Mutating a nanobody against a Neptuniibacter STAS domain protein

The target is a STAS domain-containing protein from an unclassified Neptuniibacter: MMDANSVLAMPEELSIANVTEWQQKLGNYLNSVDSVVLDGAQLSRVDTAALQLLTAFCLKAQNLQKSVEWKNPSDSLVKTACQLGLEKTLSLKND

The starting nanobody, numbered sequentially like the target, is: QVQLQESGGGLVQAGGSLRLSCAASGNTFGIVITGWYRQAPGKEREFVASITSGGSTNYADSVKGRFTISRDNAKNTVYLQMNSLKPEDTAVYYCAVWKLISEDGLSIPLYWGQGTQVTVSS

In silico complex, binder last:
Amino acid sequence: MMDANSVLAMPEELSIANVTEWQQKLGNYLNSVDSVVLDGAQLSRVDTAALQLLTAFCLKAQNLQKSVEWKNPSDSLVKTACQLGLEKTLSLKND
Amino acid sequence: QVQLQESGGGLVQAGGSLRLSCAASGNTFGIVITGWYRQAPGKEREFVASITSGGSTNYADSVKGRFTISRDNAKNTVYLQMNSLKPEDTAVYYCAVWKLISEDGLSIPLYWGQGTQVTVSS
Repeated sequence: MMDANSVLAMPEELSIANVTEWQQKLGNYLNSVDSVVLDGAQLSRVDTAALQLLTAFCLKAQNLQKSVEWKNPSDSLVKTACQLGLEKTLSLKND
Repeated sequence: QVQLQESGGGLVQAGGSLRLSCAASGNTFGIVITGWYRQAPGKEREFVASITSGGSTNYADSVKGRFTISRDNAKNTVYLQMNSLKPEDTAVYYCAVWKLISEDGLSIPLYWGQGTQVTVSS
């Protein structure tokens, strides 16, 4: 059963403007959980910097053998990830 | 600073094959994903294929079954074997790498090559 404290709510915007803040938040979160659950319901604006940060995060989680799953991934996030071929790496596609 | 050099592009008839190469030189430490992207005139750059350092591959639906990505670690080179080429495959093909910078484990800058032209005539 998933604890409410084990879900990280993503912001409305993830971009060059706030990636440094979110790098710290994601790093702290990864160290505090056994499995990663990201809530993308609010996440409507992403840029290349955001996709780079999320990619690094998911690869690190994978290296630590911590699963990654998304709740409510936004269409914007999925579309941008697909345009870069990152959907599998970001755990947005299951094959 | 990694440098990427694409090669292997050219003119080929529909149904033909080409093999693109992406040779990485300079600081190649930390490359975790190498990808191929393409851009046709008047269109946005689109994903074609990628390979991770662990060997996992990903393909755009439009090329799956026709294109194969592979890696030669000894040569720091990633290949894109393109079979059954169609006029729709005409584009400039770009190699790109994501490098993991080791300081915090959460910085993965993206580096691009200069591109190589592939033209498929009918």

All structures here, and all verdicts on whether a mutation strengthens, weakens or maintains binding, are computed rather than measured.

Trial 1. The starting nanobody is the first template, meaning the best design so far. L106N replaces a CDR3 leucine that packs against the target's Gln23, Leu53, Ala56 and Phe57. The mutation is expected to hurt binding, and no reliable pose emerges. A small polar amide probably suits this largely hydrophobic patch between helices poorly.

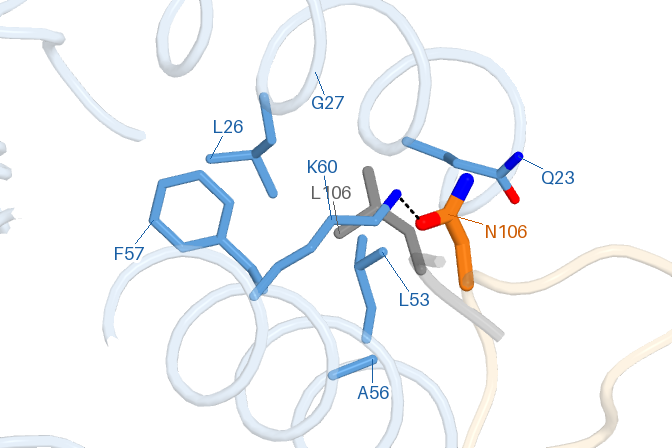
L106N near the target's Gln23, Leu53, Ala56 and Phe57, with the old side chain gray, the new one orange and target residues blue. Only one of the repeated predictions is pictured each time, with dashes for its possible hydrogen bonds; a bond that most other predictions lack is treated as absent in the text.

Trial 2. D104N and L106G alter that same leucine and CDR3's Asp104, which hydrogen-bonds to the target's Gln23 and, through its own backbone, to Lys60. The pair is computed to be unfavorable, leaving the pose uncertain. Glycine removes the leucine's packing surface, which could suffice, but the lost charge may also matter.

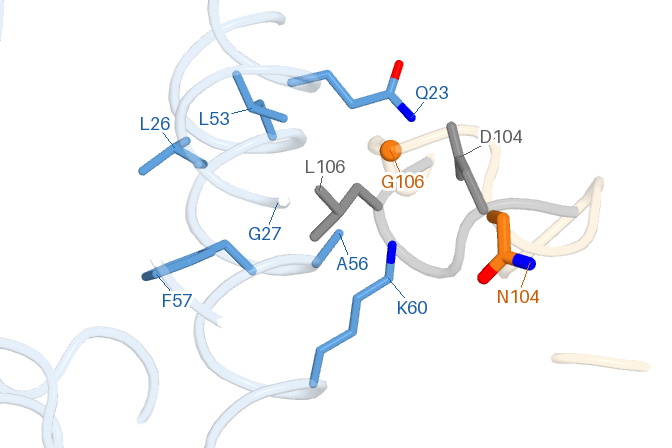
L106G and D104N beside the target's Gln23, Phe57 and Lys60.

Trial 3. L100Y enlarges a CDR3 residue that only grazes the target's Ala56. The computed effect is neutral, so the template stays. Tyr100 finds no lasting contact. The binder's Trp98 gains packing on the target's Leu84, while Leu106 loses the target's Phe57 and Ile108 loses its Gln52. Position 100 seems peripheral.

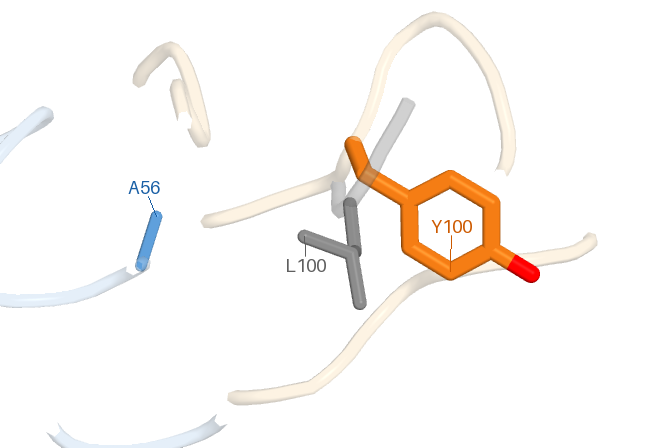
L100Y with the target's Ala56.

Trial 4. I108P and P109G change neighbors in CDR3. Ile108 packs against the target's Gln52, Thr55 and Ala56 and makes a backbone hydrogen bond to Gln52, which Pro109 merely brushes. Together they are expected to hurt greatly, and the nanobody cannot be placed reliably. Proline restricts the backbone and lacks an amide hydrogen, while glycine loosens it; either could disturb the loop.

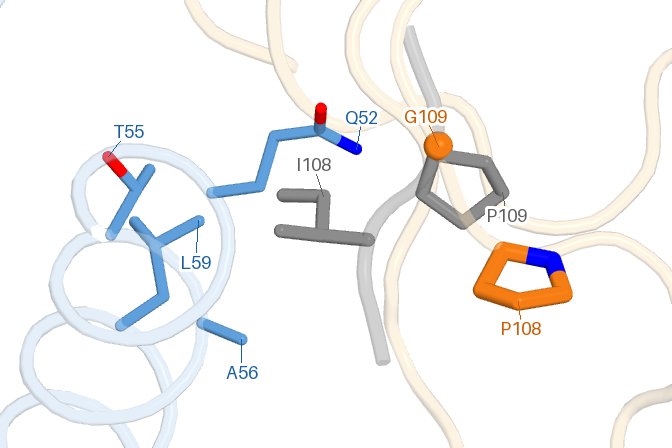
I108P and P109G overlaid on the template's pose, near the target's Gln52, Thr55 and Ala56.

Trial 5. I33Y, D104N and I108N affect CDR1's Ile33, which rests on the target's Thr89, along with Asp104 at its Gln23 and Lys60, and Ile108 at its Gln52, Thr55 and Ala56. The combination is computed to be strongly unfavorable. With no dependable pose and three contact sites altered, the cause cannot be assigned.

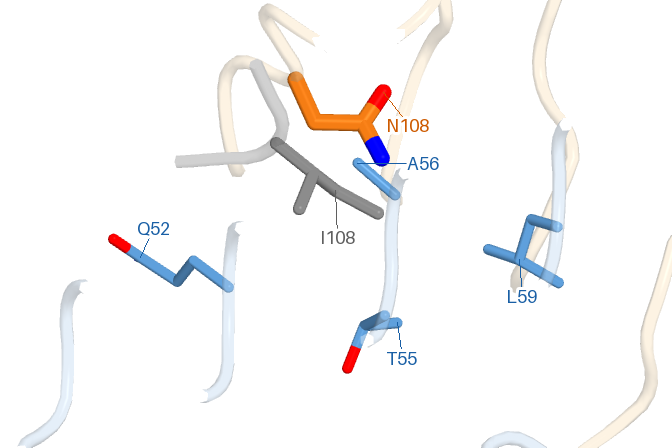
I108N beside the target's Gln52, Thr55, Ala56 and Leu59.

Trial 6. S50K, N58S and D104L span CDR2 and CDR3. Ser50 lightly touches the target's Gly85, Asn58 hydrogen-bonds to that loop glycine's backbone and packs on Lys88, and Asp104 bonds to the target's Gln23 and Lys60. This set is expected to hurt badly and yields no trustworthy pose. Lost hydrogen bonds, or a new lysine near the target's Lys88, could be responsible.

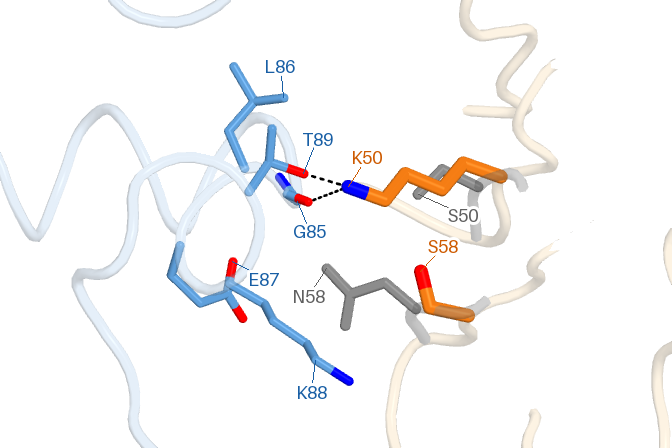
N58S and S50K near the target's Gly85, Glu87 and Lys88.

Trial 7. S50T and L100Y modify two marginal contacts, with the target's Gly85 and Ala56 respectively. Predicted binding is essentially unchanged, and neither mutation is kept. Thr50 hydrogen-bonds to the Gly85 backbone, and Tyr100 skims the target's Ala56, Leu59 and Lys60. Trp98 again reaches the target's Leu84, but Ile108 loses its backbone bond to the target's Gln52, so gains and losses may cancel.

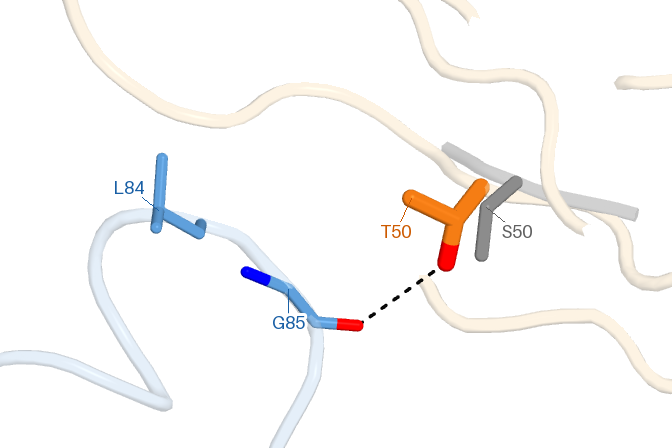
S50T next to the target's Leu84 and Gly85.

Trial 8. P109G alone replaces the CDR3 proline that brushes the target's Gln52. It is computed to be strongly favorable and enters the template. Gly109 touches Gln52 just as lightly, and Trp98 packs on the target's Leu84, as it did in two neutral trials, so contacts do not explain the gain. Perhaps a freer backbone lets CDR3 settle better. The result also points to I108P as the problem in trial 4.

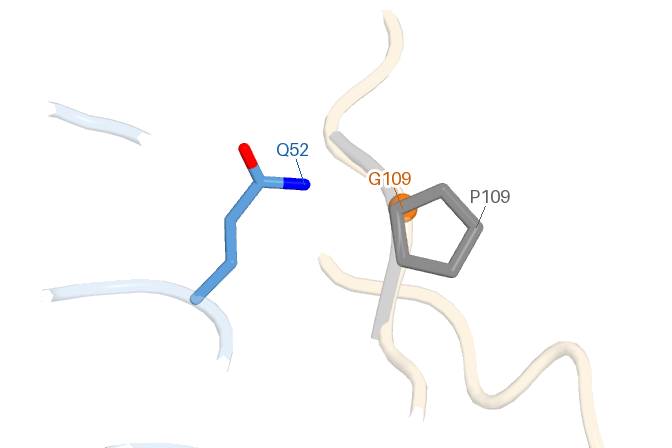
P109G beside the target's Gln52.

Trial 9. T52K changes a CDR2 residue with no steady contact, and W98F shrinks a CDR3 ring lying against the target's Gln52, Leu84 and Leu86. The pair is expected to help, and both are carried forward. Lys52 packs on the target's Thr89, while Phe98 retains its Leu86. The binder's Glu44 gains a hydrogen bond to the target's Gln83, and Asn58 loses one to its Glu87. Lysine's reach or the smaller ring's fit could account for the improvement.

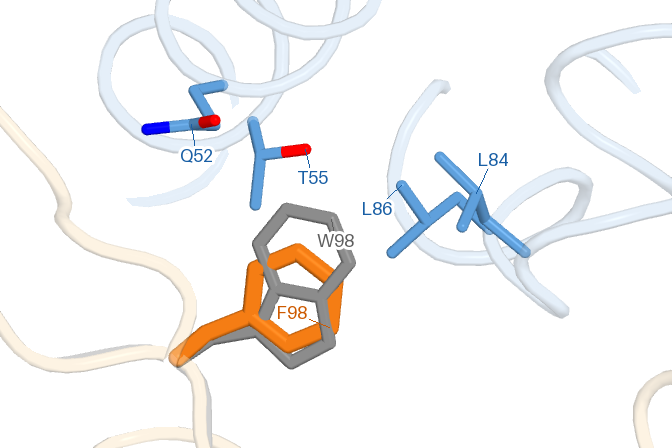
W98F among the target's Gln52, Thr55, Leu84 and Leu86.

Trial 10. N58T and L106Q replace the asparagine bonded to the target's Gly85 backbone and the leucine that now packs on its Gln23, Phe57 and Lys60. The computed result is very unfavorable, with no convincing pose. A polar amide at 106 echoes trial 1, though the threonine may contribute.

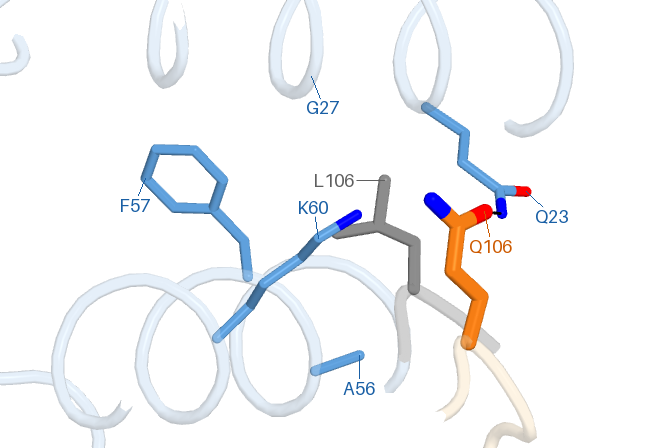
L106Q near the target's Gln23, Phe57 and Lys60.

Trial 11. L106N, S107T and L110N all fall in CDR3. Besides Leu106 on its usual patch, they alter Ser107, which grazes the target's Gln23 and Ala56, and Leu110, which packs on its Gln52. They are expected to hurt severely, and the pose is unresolved. L106N was unfavorable alone, and losing a second leucine may compound that.

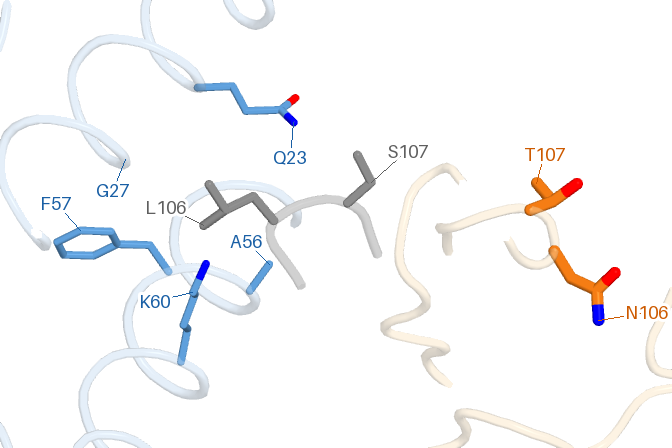
L106N and S107T overlaid on the template's pose, near the target's Gln23, Ala56 and Phe57.

Trial 12. N58D, S107N and I108T revisit Asn58 at the target's Gly85, Ser107 at its Gln23 and Ala56, and Ile108 at its Gln52, Thr55 and Ala56. The trio is computed to be favorable and joins the template. Asp58 forms a salt bridge with the target's Lys88, although the binder's Lys64 now lies near that like charge. Asn107 hydrogen-bonds to the target's Gln23 and packs on Leu53. Thr108, branched like isoleucine, keeps the Ala56 contact and the backbone bond to Gln52, and adds a bond to Gln52's own backbone. The binder's Ile33 and Lys52 also gain packing on the target's Leu59. Better polar pairing plausibly helps, but no single mutation can be credited.

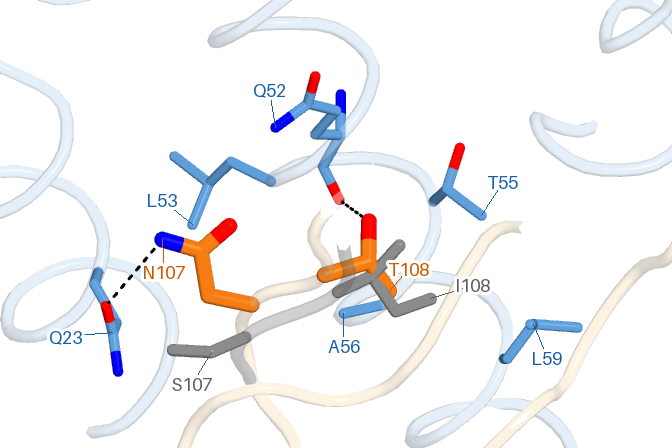
I108T and S107N beside the target's Gln23, Gln52, Leu53 and Ala56.

Trial 13. L110Y puts an aromatic ring where CDR3's leucine packs on the target's Gln52. This is expected to hurt substantially. Tyr110 packs on the target's Gln52 and Leu86 and makes a backbone hydrogen bond to Gln52, but the pose shifts. Phe98 moves onto the target's Thr55, Ala56 and Leu59, while the binder's Val32, Ile33 and Lys52 all lose Leu59. The bulkier ring apparently wins local contacts at the expense of the overall fit.

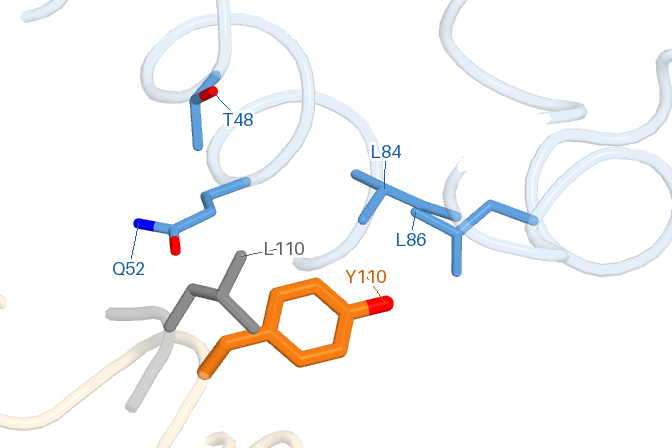
L110Y near the target's Thr48, Gln52, Leu84 and Leu86.

Trial 14. I33Q, L106Q and T108G alter Ile33 on the target's Leu59, Leu106 on its Gln23, Phe57 and Lys60, and Thr108 on its Gln52 and Ala56. Computation finds them highly unfavorable and gives no secure pose. Two hydrophobic side chains turn polar and a hydroxyl disappears, so several losses may add up.

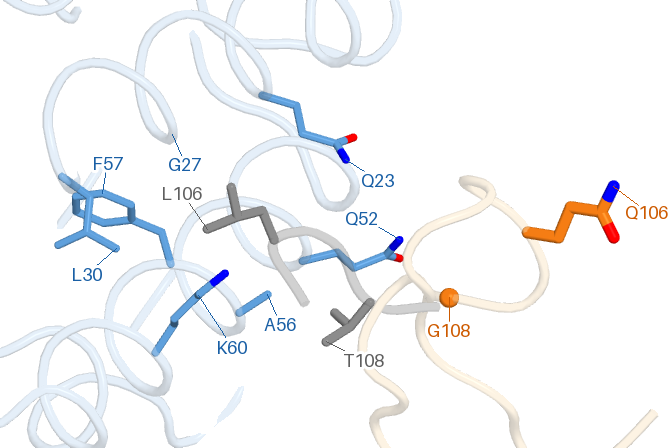
L106Q and T108G overlaid on the template's pose, near the target's Gln23, Gln52, Ala56 and Phe57.

Trial 15. I33K alone changes the CDR1 isoleucine that packs on the target's Leu59. It is expected to hurt sharply, and no credible pose remains. Burying a charge against leucine is probably costly, consistent with a preference for a compact nonpolar residue here.

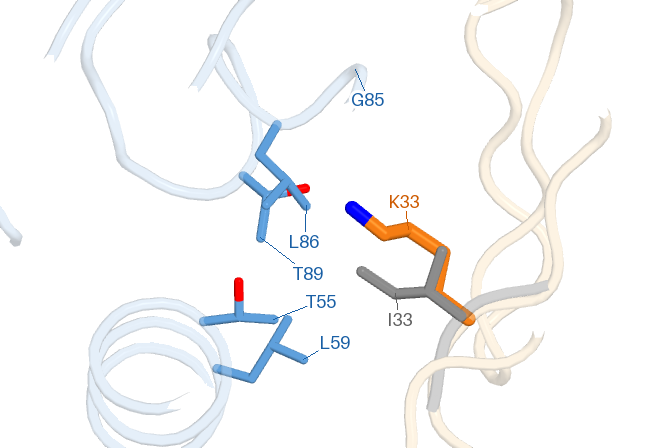
I33K overlaid on the template's pose, near the target's Thr55, Leu59 and Thr89.

Trial 16. V32E, D58S and L106F replace CDR1's Val32 on the target's Leu59, Asp58 at its Lys88, and Leu106 at its Gln23, Phe57 and Lys60. The set is computed to be very unfavorable, without a reliable pose. A charge beside Leu59, the lost salt bridge and an oversized ring are all possible causes.

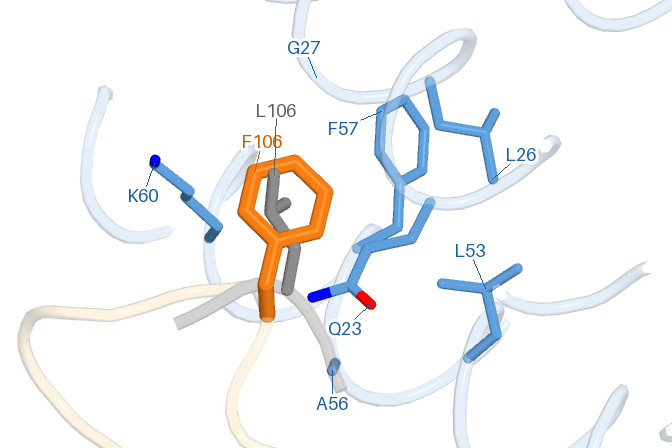
L106F among the target's Gln23, Leu53, Phe57 and Lys60.

The best design comes from trial 12 and carries T52K, N58D, W98F, S107N, I108T and P109G. It has a confidently modelled interface and is predicted to bind far better than the starting nanobody.

Its sequence is: QVQLQESGGGLVQAGGSLRLSCAASGNTFGIVITGWYRQAPGKEREFVASIKSGGSTDYADSVKGRFTISRDNAKNTVYLQMNSLKPEDTAVYYCAVFKLISEDGLNTGLYWGQGTQVTVSS

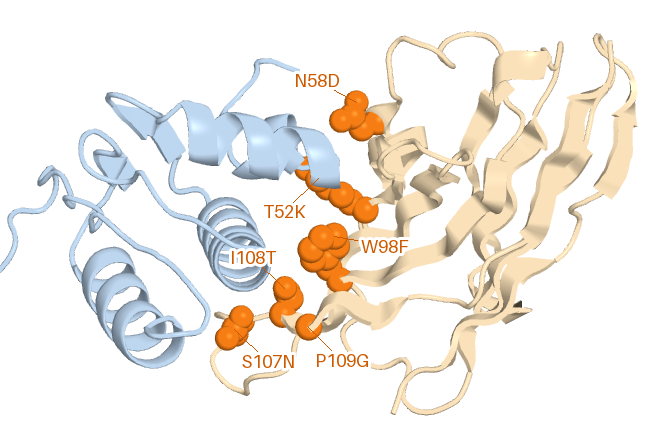
The final complex, with the target pale blue, the nanobody pale orange and side chains that differ from the start as orange spheres.

The predictions favor a binder that covers the target's helical hydrophobic surface with closely fitting side chains: leucine at 106 against Phe57, valine at 32 and isoleucine at 33 against Leu59, and an aromatic ring at 98 against Leu86. Leucine at 110 rests on the target's Gln52, while framework Tyr37 and Phe47, never varied, cover its Leu84 and Gly85.

Around these, the favored design supplies polar partners: Ser102, Asp104 and Asn107 for the target's Gln23, Thr108 for its Gln52, and Asp58 for its Lys88, with Lys52 reaching its Leu59 and Thr89. These side chains were not tested singly, whereas glycine at 109 gives a large predicted gain by itself.

The predictions argue against asparagine at 106, lysine at 33, tyrosine at 110 and probably proline at 108. Every variant lacking Leu106 or Ile33 fares worse, so both are best kept, and extra contacts are best avoided when they displace the packing on the target's Leu59.